A binder for this site on the NlpC/P60 domain-containing protein from Pseudomonadales faces a mixed surface, where hydrophobic side chains lie among arginines, acidic residues and exposed backbone. It has to cover the greasy parts while compensating any polar group it takes away from water. All structures here are computed, and every verdict on binding comes from a prediction rather than a measurement.

Target: MAQAYNPDHAIAAARRFVGCKWRHRGRTRFGIDCIGLLVKAMQAGGILMRDRVDYGREPWNDGLQKELFAHFGEPVTHPPKAGDVALIHLPDNPAPSHIGLIGELDGRLTLIHSASELNVCEHGLTDDWLSCIVARYRP

Starting binder: SKKKEEYEKKIKKLEKDYEKSVKEFQELYGSGDTSAKAQKKLKKVVEDADKLKDAKSEYKELLKKQ

Co-folded model of the target and the binder:
Amino acid sequence: MAQAYNPDHAIAAARRFVGCKWRHRGRTRFGIDCIGLLVKAMQAGGILMRDRVDYGREPWNDGLQKELFAHFGEPVTHPPKAGDVALIHLPDNPAPSHIGLIGELDGRLTLIHSASELNVCEHGLTDDWLSCIVARYRP
Amino acid sequence: SKKKEEYEKKIKKLEKDYEKSVKEFQELYGSGDTSAKAQKKLKKVVEDADKLKDAKSEYKELLKKQ
């Protein structure tokens, strides 16, 4: 009945996209956005998400938080952990319009996401990035 | 300004470093290699991404003060 989430598989799938171009509404290795990356990672992790492509460049305004709640329920309050889905606001924008997947490397947490500046990337989940997380979901 | 040009030059170099580390990682990881060698390449990708993001953030702050 309940889907069994495998965070290692989700993270591995997201890492296969590292270096791919960002593209609004993209769902392929030729271009993928933050929602597309999450959908692909969740599929590999055993979570089937409803995939919408009818959103604007600010998906928060098009119901992103409602979709995350519908799939994952209430945000968690436990400390961050590899495999968590992070709803974040980008620097200089307090609206939580972006999402990423938390990974781990050498005992330190990372963030895997697709954004226009660096395309699909994985980087350290620094204190600055942690402060941008509005909600976390543990599928 | 001179400082603006220095940041632009640094960012260009860091972008090339990042592109190289990603390519090397994906050559292993895209073929299914999850070994310690692939993880070492990923560590370099994360380090290069951190450096590039920091440099871009510093450059953005410099531009705001001008």

The binder presents two helices. On helix 1, Val22 rests on target Val18, Gln26 hydrogen-bonds to the backbone of target Arg15 and Val18, and Tyr29 lies against target Arg15 and Arg16 while bonding to the Ala12 backbone. On helix 2, Leu42, Val46, Ala49, Leu52 and Lys53 cover a strip that includes target Leu105, His123 and Leu118. Binder Asp50 bonds to the backbone of target Gly124, Lys43 pairs with target Asp106, and Lys60 and Lys64 pair with target Asp92.

If A49S and K53Y were made on helix 2, binding would probably be about the same. The serine only grazes target His123, where alanine sits snugly. The tyrosine keeps the lysine's contacts with target Leu118 and Trp129 but loses His123, and binder Leu52 comes off target Leu118. The ring may offset these losses, but the starting design remains the running best.

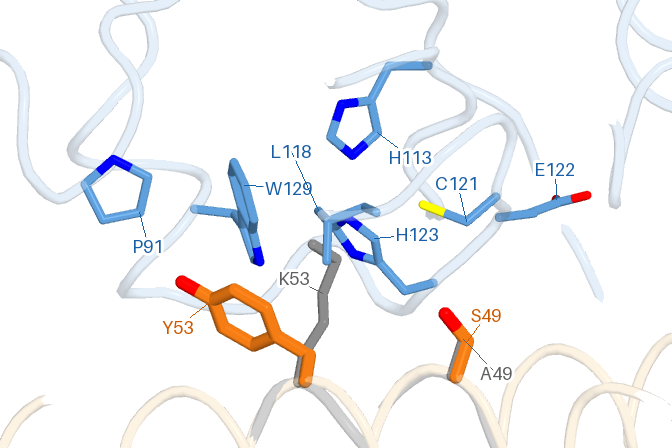
A49S and K53Y near target Leu118, His123 and Trp129, with old side chains gray, new ones orange and target residues blue. Dashes in these pictures mark polar contacts in a single prediction; the text goes by what most predictions agree on, which may be fewer bonds.

Probably, Y18W with K56Y leaves the binder holding the target more tightly. Both original residues hardly reach the target. Now Trp18 on helix 1 lies against target Gly19 and Cys121, and Tyr56 on helix 2 meets target Leu118. Larger aromatic surfaces plausibly close gaps at both places, though their contributions cannot be separated. Both mutations are carried forward.

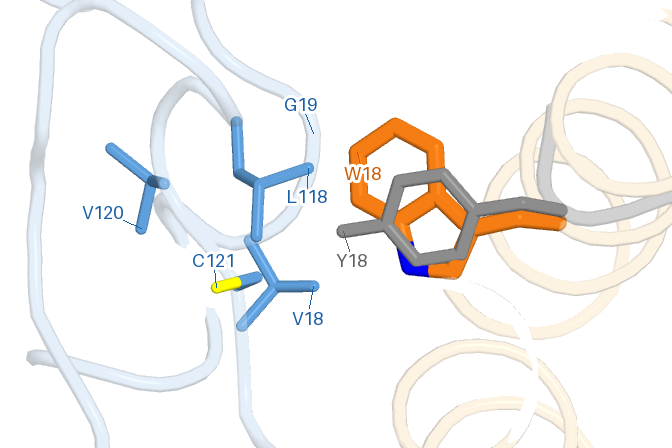
Y18W beside target Val18, Gly19 and Cys121.

The Q26E, G30A, D50N variant's predicted grip is far looser than that of the running best. It has no reliable placement, so its new contacts are unknown. Glutamate lacks the hydrogen-bond donor that Gln26 can offer the target backbone, and asparagine removes the charge facing target Gly124. Either could matter, as could the added methyl near target Arg16.

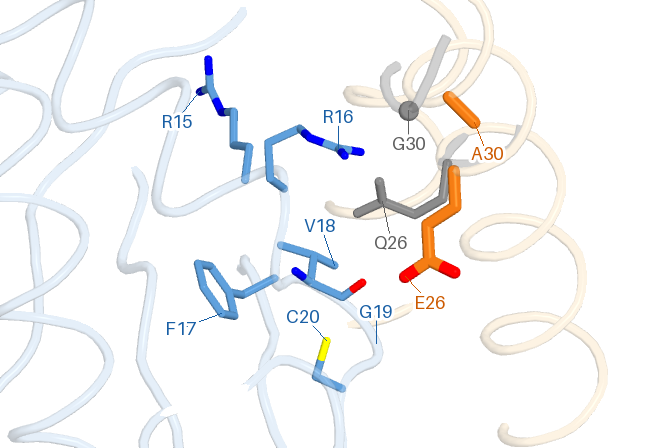
Q26E and G30A laid onto the earlier design's pose, near target Arg15, Arg16 and Val18.

If Q26M and D50N were made together, binding would probably be severely compromised. Again the complex cannot be modelled with confidence. Methionine is about as long as glutamine but cannot replace its amide's bonds to target Arg15 and Val18. With the partner of target Gly124 also altered, both helices may lose a polar anchor.

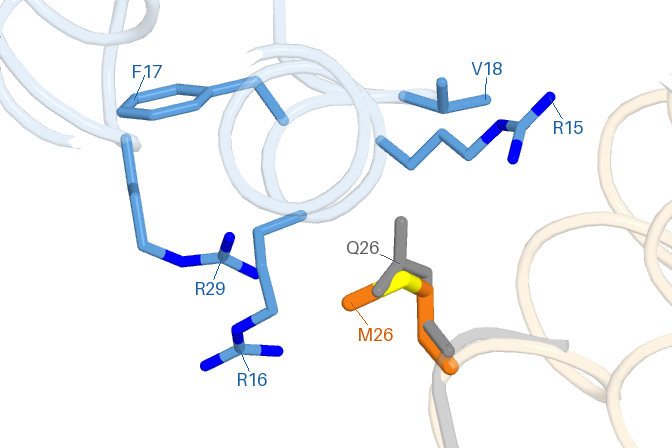
Q26M superimposed on the earlier pose, with target Arg15, Val18 and Arg29.

G30K with D50K is expected to leave the binder much more weakly attached, and no convincing arrangement emerges. One lysine replaces a glycine next to target Arg16, and the other reverses the charge at target Gly124, with Arg108 nearby. Repulsion from these arginines and loss of the backbone bond are reasonable suspects.

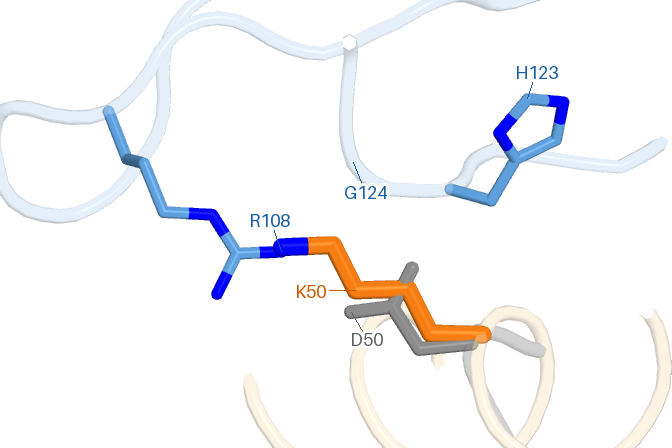
D50K placed on the earlier pose, beside target Arg108, His123 and Gly124.

With Q26Y, V45I and L52M, the computed grip is far looser and the binding geometry uncertain. A rigid tyrosine is unlikely to reproduce the backbone bonds of binder Gln26. The helix 2 changes look milder, since Val45 only brushes target Val18 and Glu122 and position 52 stays hydrophobic, but they cannot be cleared of blame.

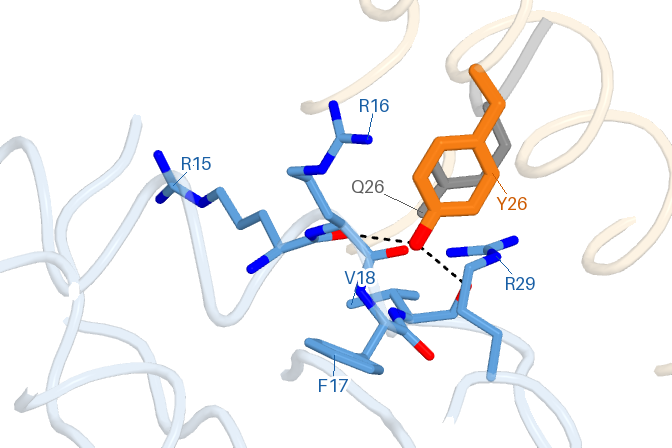
Q26Y with target Arg15, Arg16, Val18 and Arg29.

Were V22Y, V46L and Y56Q introduced, binding would probably suffer badly. The model offers no dependable pose. In the running best, Val22 sits on target Val18 and Val46 nestles among target Leu105, Glu122 and His123, so larger replacements might prop the helices away. Glutamine also removes the ring covering target Leu118.

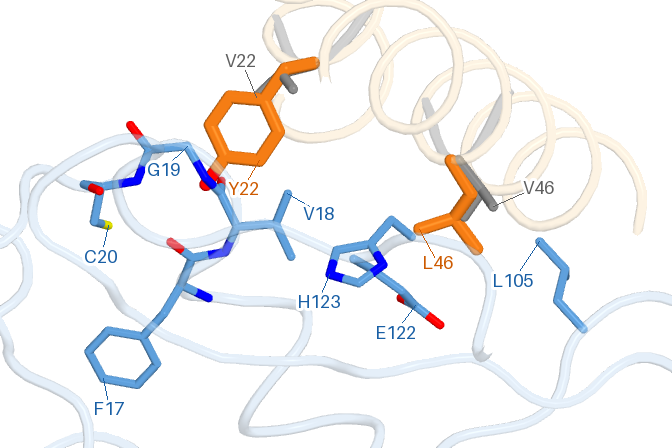
V22Y and V46L laid onto the earlier pose, near target Val18, Leu105 and His123.

Probably, Q26M with G30A leaves the binder binding far less tightly. This time the contacts can be read. Met26 leans on target Arg16 but makes neither backbone bond, Ala30 finds no lasting partner, and binder Tyr29 loses its packing against target Ala12. Since Asp50 is intact, changes on helix 1 suffice for the loss, and the missing amide is the likeliest cause.

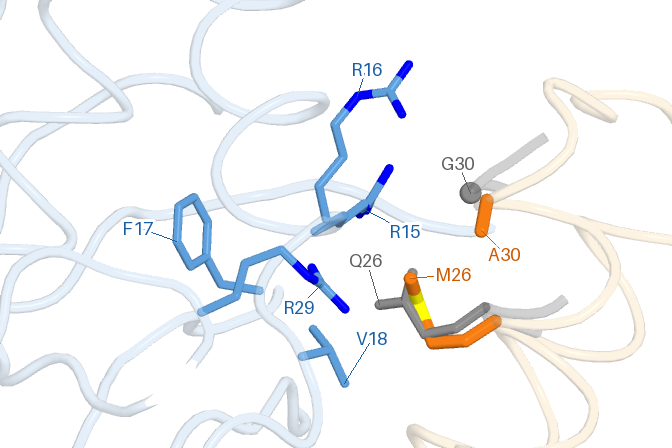
Q26M and G30A beside target Arg15, Arg16 and Val18.

The L42F, V46A, A49G variant's modelled hold is much weaker, with no trustworthy placement. All three positions belong to the contact face of helix 2. Phenylalanine may crowd target Arg15 and Leu105, while the two smaller residues withdraw carbon from around target His123. Glycine could also destabilize the helix.

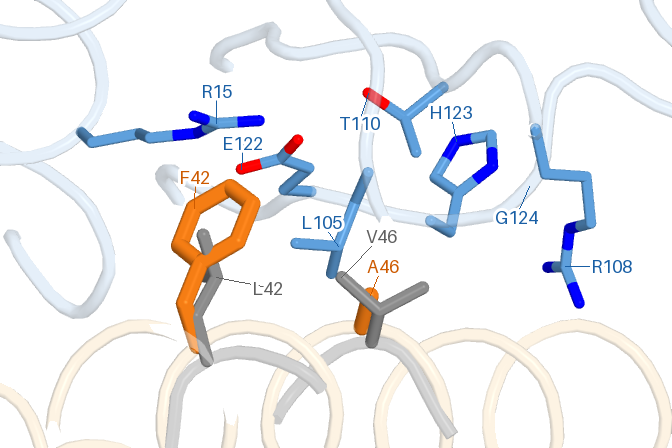
L42F and V46A on the earlier pose, with target Arg15, Leu105, Glu122 and His123.

If W18T and L42F were made, binding would probably fall sharply. The pose is again unresolved. Threonine seems too short to cover target Gly19 and Cys121 as tryptophan does. Both variants containing Phe42 fare poorly, which casts suspicion on it, although neither tests it alone.

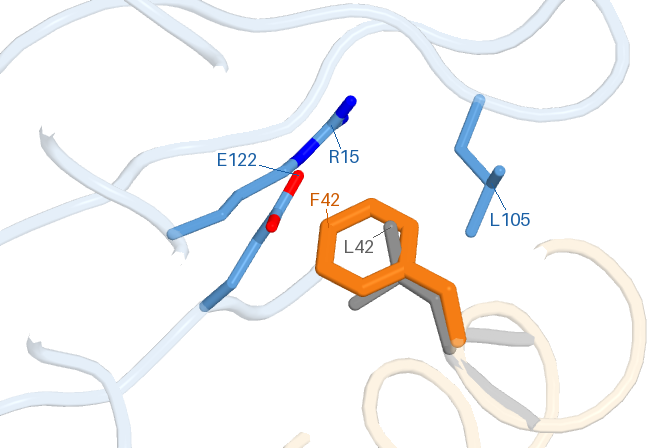
L42F superimposed on the earlier pose, near target Arg15, Leu105 and Glu122.

V45F with D50L is predicted to leave the binder far less firmly bound, without a well-defined position on the target. Leucine's side chain cannot make the aspartate's hydrogen bond to target Gly124 and might bury that backbone unsatisfied. Phenylalanine may also need more room than exists near target Val18.

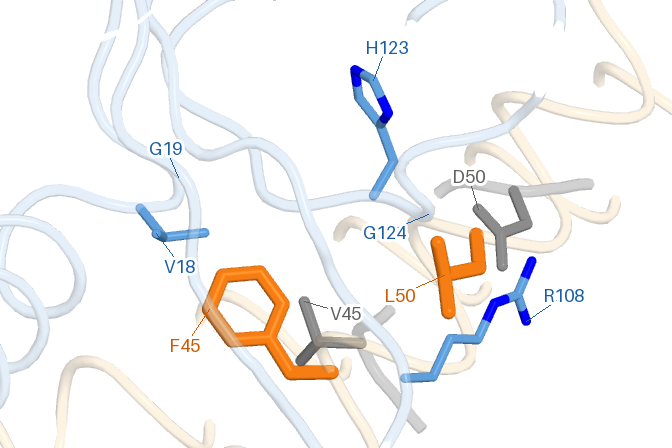
V45F and D50L with target Val18, His123 and Gly124.

For V45L with A49E, the expected grip is far looser, and no reliable contacts can be assigned. Binder Ala49 puts just a methyl against target His123. Glutamate would bring bulk and negative charge to that close approach, near target Glu122. Every enlargement of binder Val45 has also accompanied a large loss, so the leucine may share responsibility.

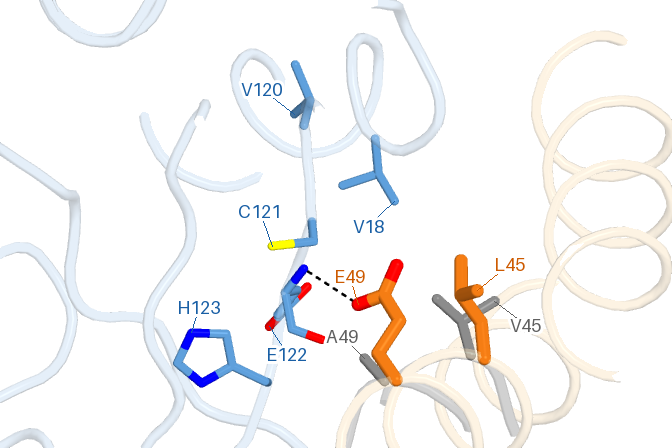
V45L and A49E near target Val18, Glu122 and His123.

If V22R and K60H were made, binding would probably be greatly weakened. Arg22 touches target Gly19 instead of Val18, giving up a match between two hydrophobic side chains. Binder Lys60, which in the running best forms a salt bridge with target Glu117, becomes a histidine that only hydrogen-bonds to it. Both positions stay in contact, but apparently on poorer terms.

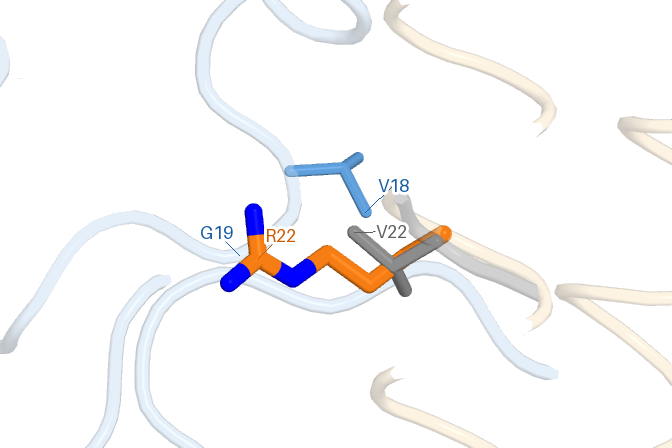
V22R beside target Val18 and Gly19.

Probably, G30Q with K53L leaves the binder more tightly bound. Where glycine scarcely reaches target Arg16, Gln30 hydrogen-bonds to its backbone. Leu53 keeps the lysine's contacts with target Leu118, His123 and Trp129, presumably without the cost of holding a charge near that largely nonpolar patch. Either could supply the gain, which comes despite binder Tyr29 losing its packing against target Ala12. Both join the running best.

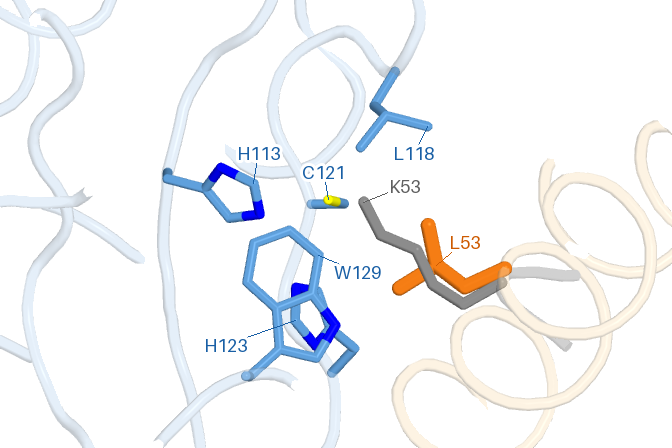
K53L among target Leu118, His123 and Trp129.

The V22I, S31N, L62F variant's predicted grip is tighter than before. With one more carbon, Ile22 keeps target Val18 and extends to Gly19, which binder Trp18 relinquishes. Binder positions 31 and 62 have no persistent target contact before or after. The isoleucine is therefore the most direct explanation, though indirect effects of the others remain possible. All three are kept.

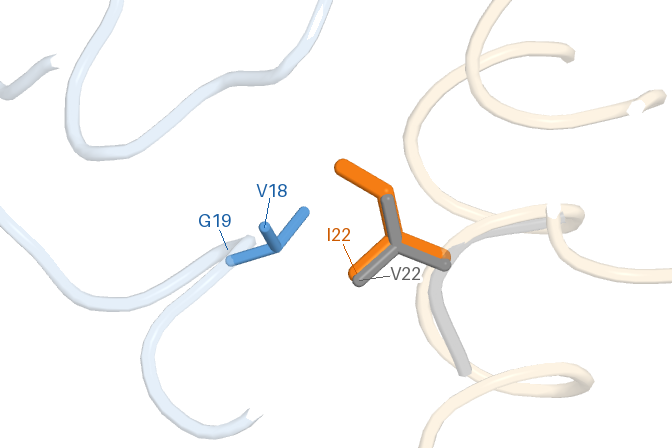
V22I with target Val18 and Gly19.

Were Q30E, A49G and L53F made, binding would probably be weaker. Gln30, by now bonded to both the backbone and side chain of target Arg16, gives way to a glutamate paired with target Arg29. Gly49 nearly loses target His123, while Phe53 reaches target Trp129, which Leu53 no longer contacts. Elsewhere, binder Trp18, Phe25 and Val46 gain target His123, Val18 and Thr110 respectively, but Ile22 leaves target Gly19 and Tyr29 loses its bond to target Ala12. The binder seems to shift, with the new contacts failing to repay the old.

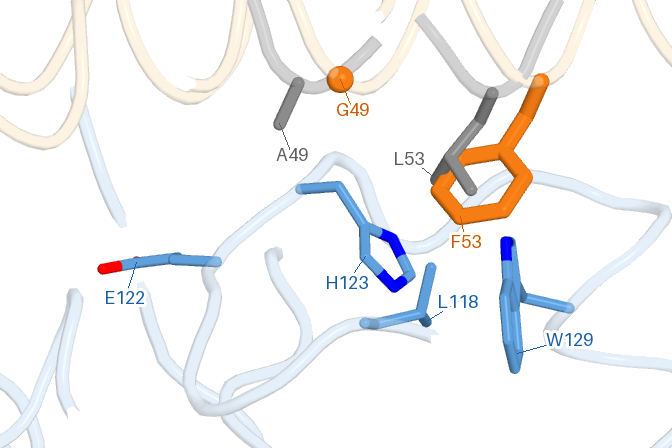
A49G and L53F near target Leu118, His123 and Trp129.

With I22M, Q26K and Q30D, the computed hold is far looser. Met22 moves off target Val18 to lie on Gly19 and Cys121. Lys26 abandons the backbone bonds and rests on target Gly19 and Cys20, close to the like charge of Arg29, while Asp30 trades target Arg16 for a salt bridge with that same Arg29. Binder Phe25 picks up target Val18, but Tyr29 again loses its bond to target Ala12. Stripping helix 1 of its backbone bonds plausibly explains the drop, and the running best stands.

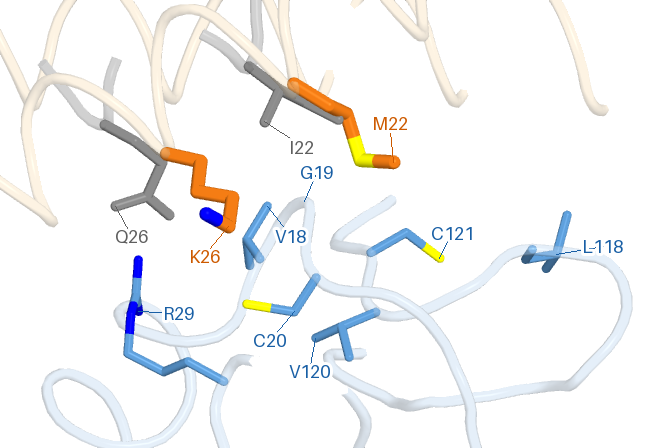
I22M and Q26K with target Gly19, Cys20, Arg29 and Cys121.

The best design overall carries Y18W, V22I, G30Q, S31N, K53L, K56Y and L62F. It is predicted to bind far better than the starting design, and its interface is modelled with confidence.

Final binder: SKKKEEYEKKIKKLEKDWEKSIKEFQELYQNGDTSAKAQKKLKKVVEDADKLLDAYSEYKEFLKKQ

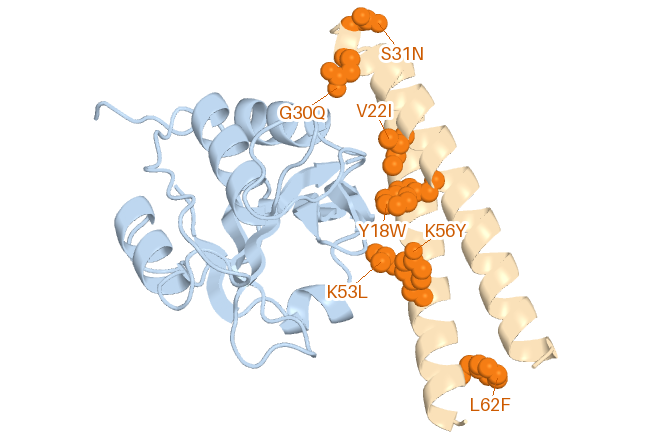
The whole final complex, with the target pale blue, the binder pale orange and side chains that differ from the start as orange spheres.

The predictions favor a binder that hydrogen-bonds to this target's exposed backbone: Gln26 to target Arg15 and Val18, Tyr29 to target Ala12, Gln30 to target Arg16, and Asp50 to target Gly124. Around those bonds they favor closely fitted hydrophobic side chains. On helix 1, that means a broad aromatic at 18 against target Cys121 and a branched aliphatic at 22 over target Val18. On helix 2, it means Leu42, Val46, a small Ala49 and Leu53 along target Leu105, His123 and Leu118. Binder Lys43 retains its salt bridge with target Asp106 but is never varied, and Tyr56 is not among the final design's main contacts.

The predictions disfavor replacing binder Gln26 or Asp50, placing charges at 22, 30 or 49, enlarging 42 or 45, and resizing 46, although each warning rests on mutations made in combination. They also suggest that a salt bridge to target Arg29 is a poor trade for a neutral amide already bonded to the target backbone.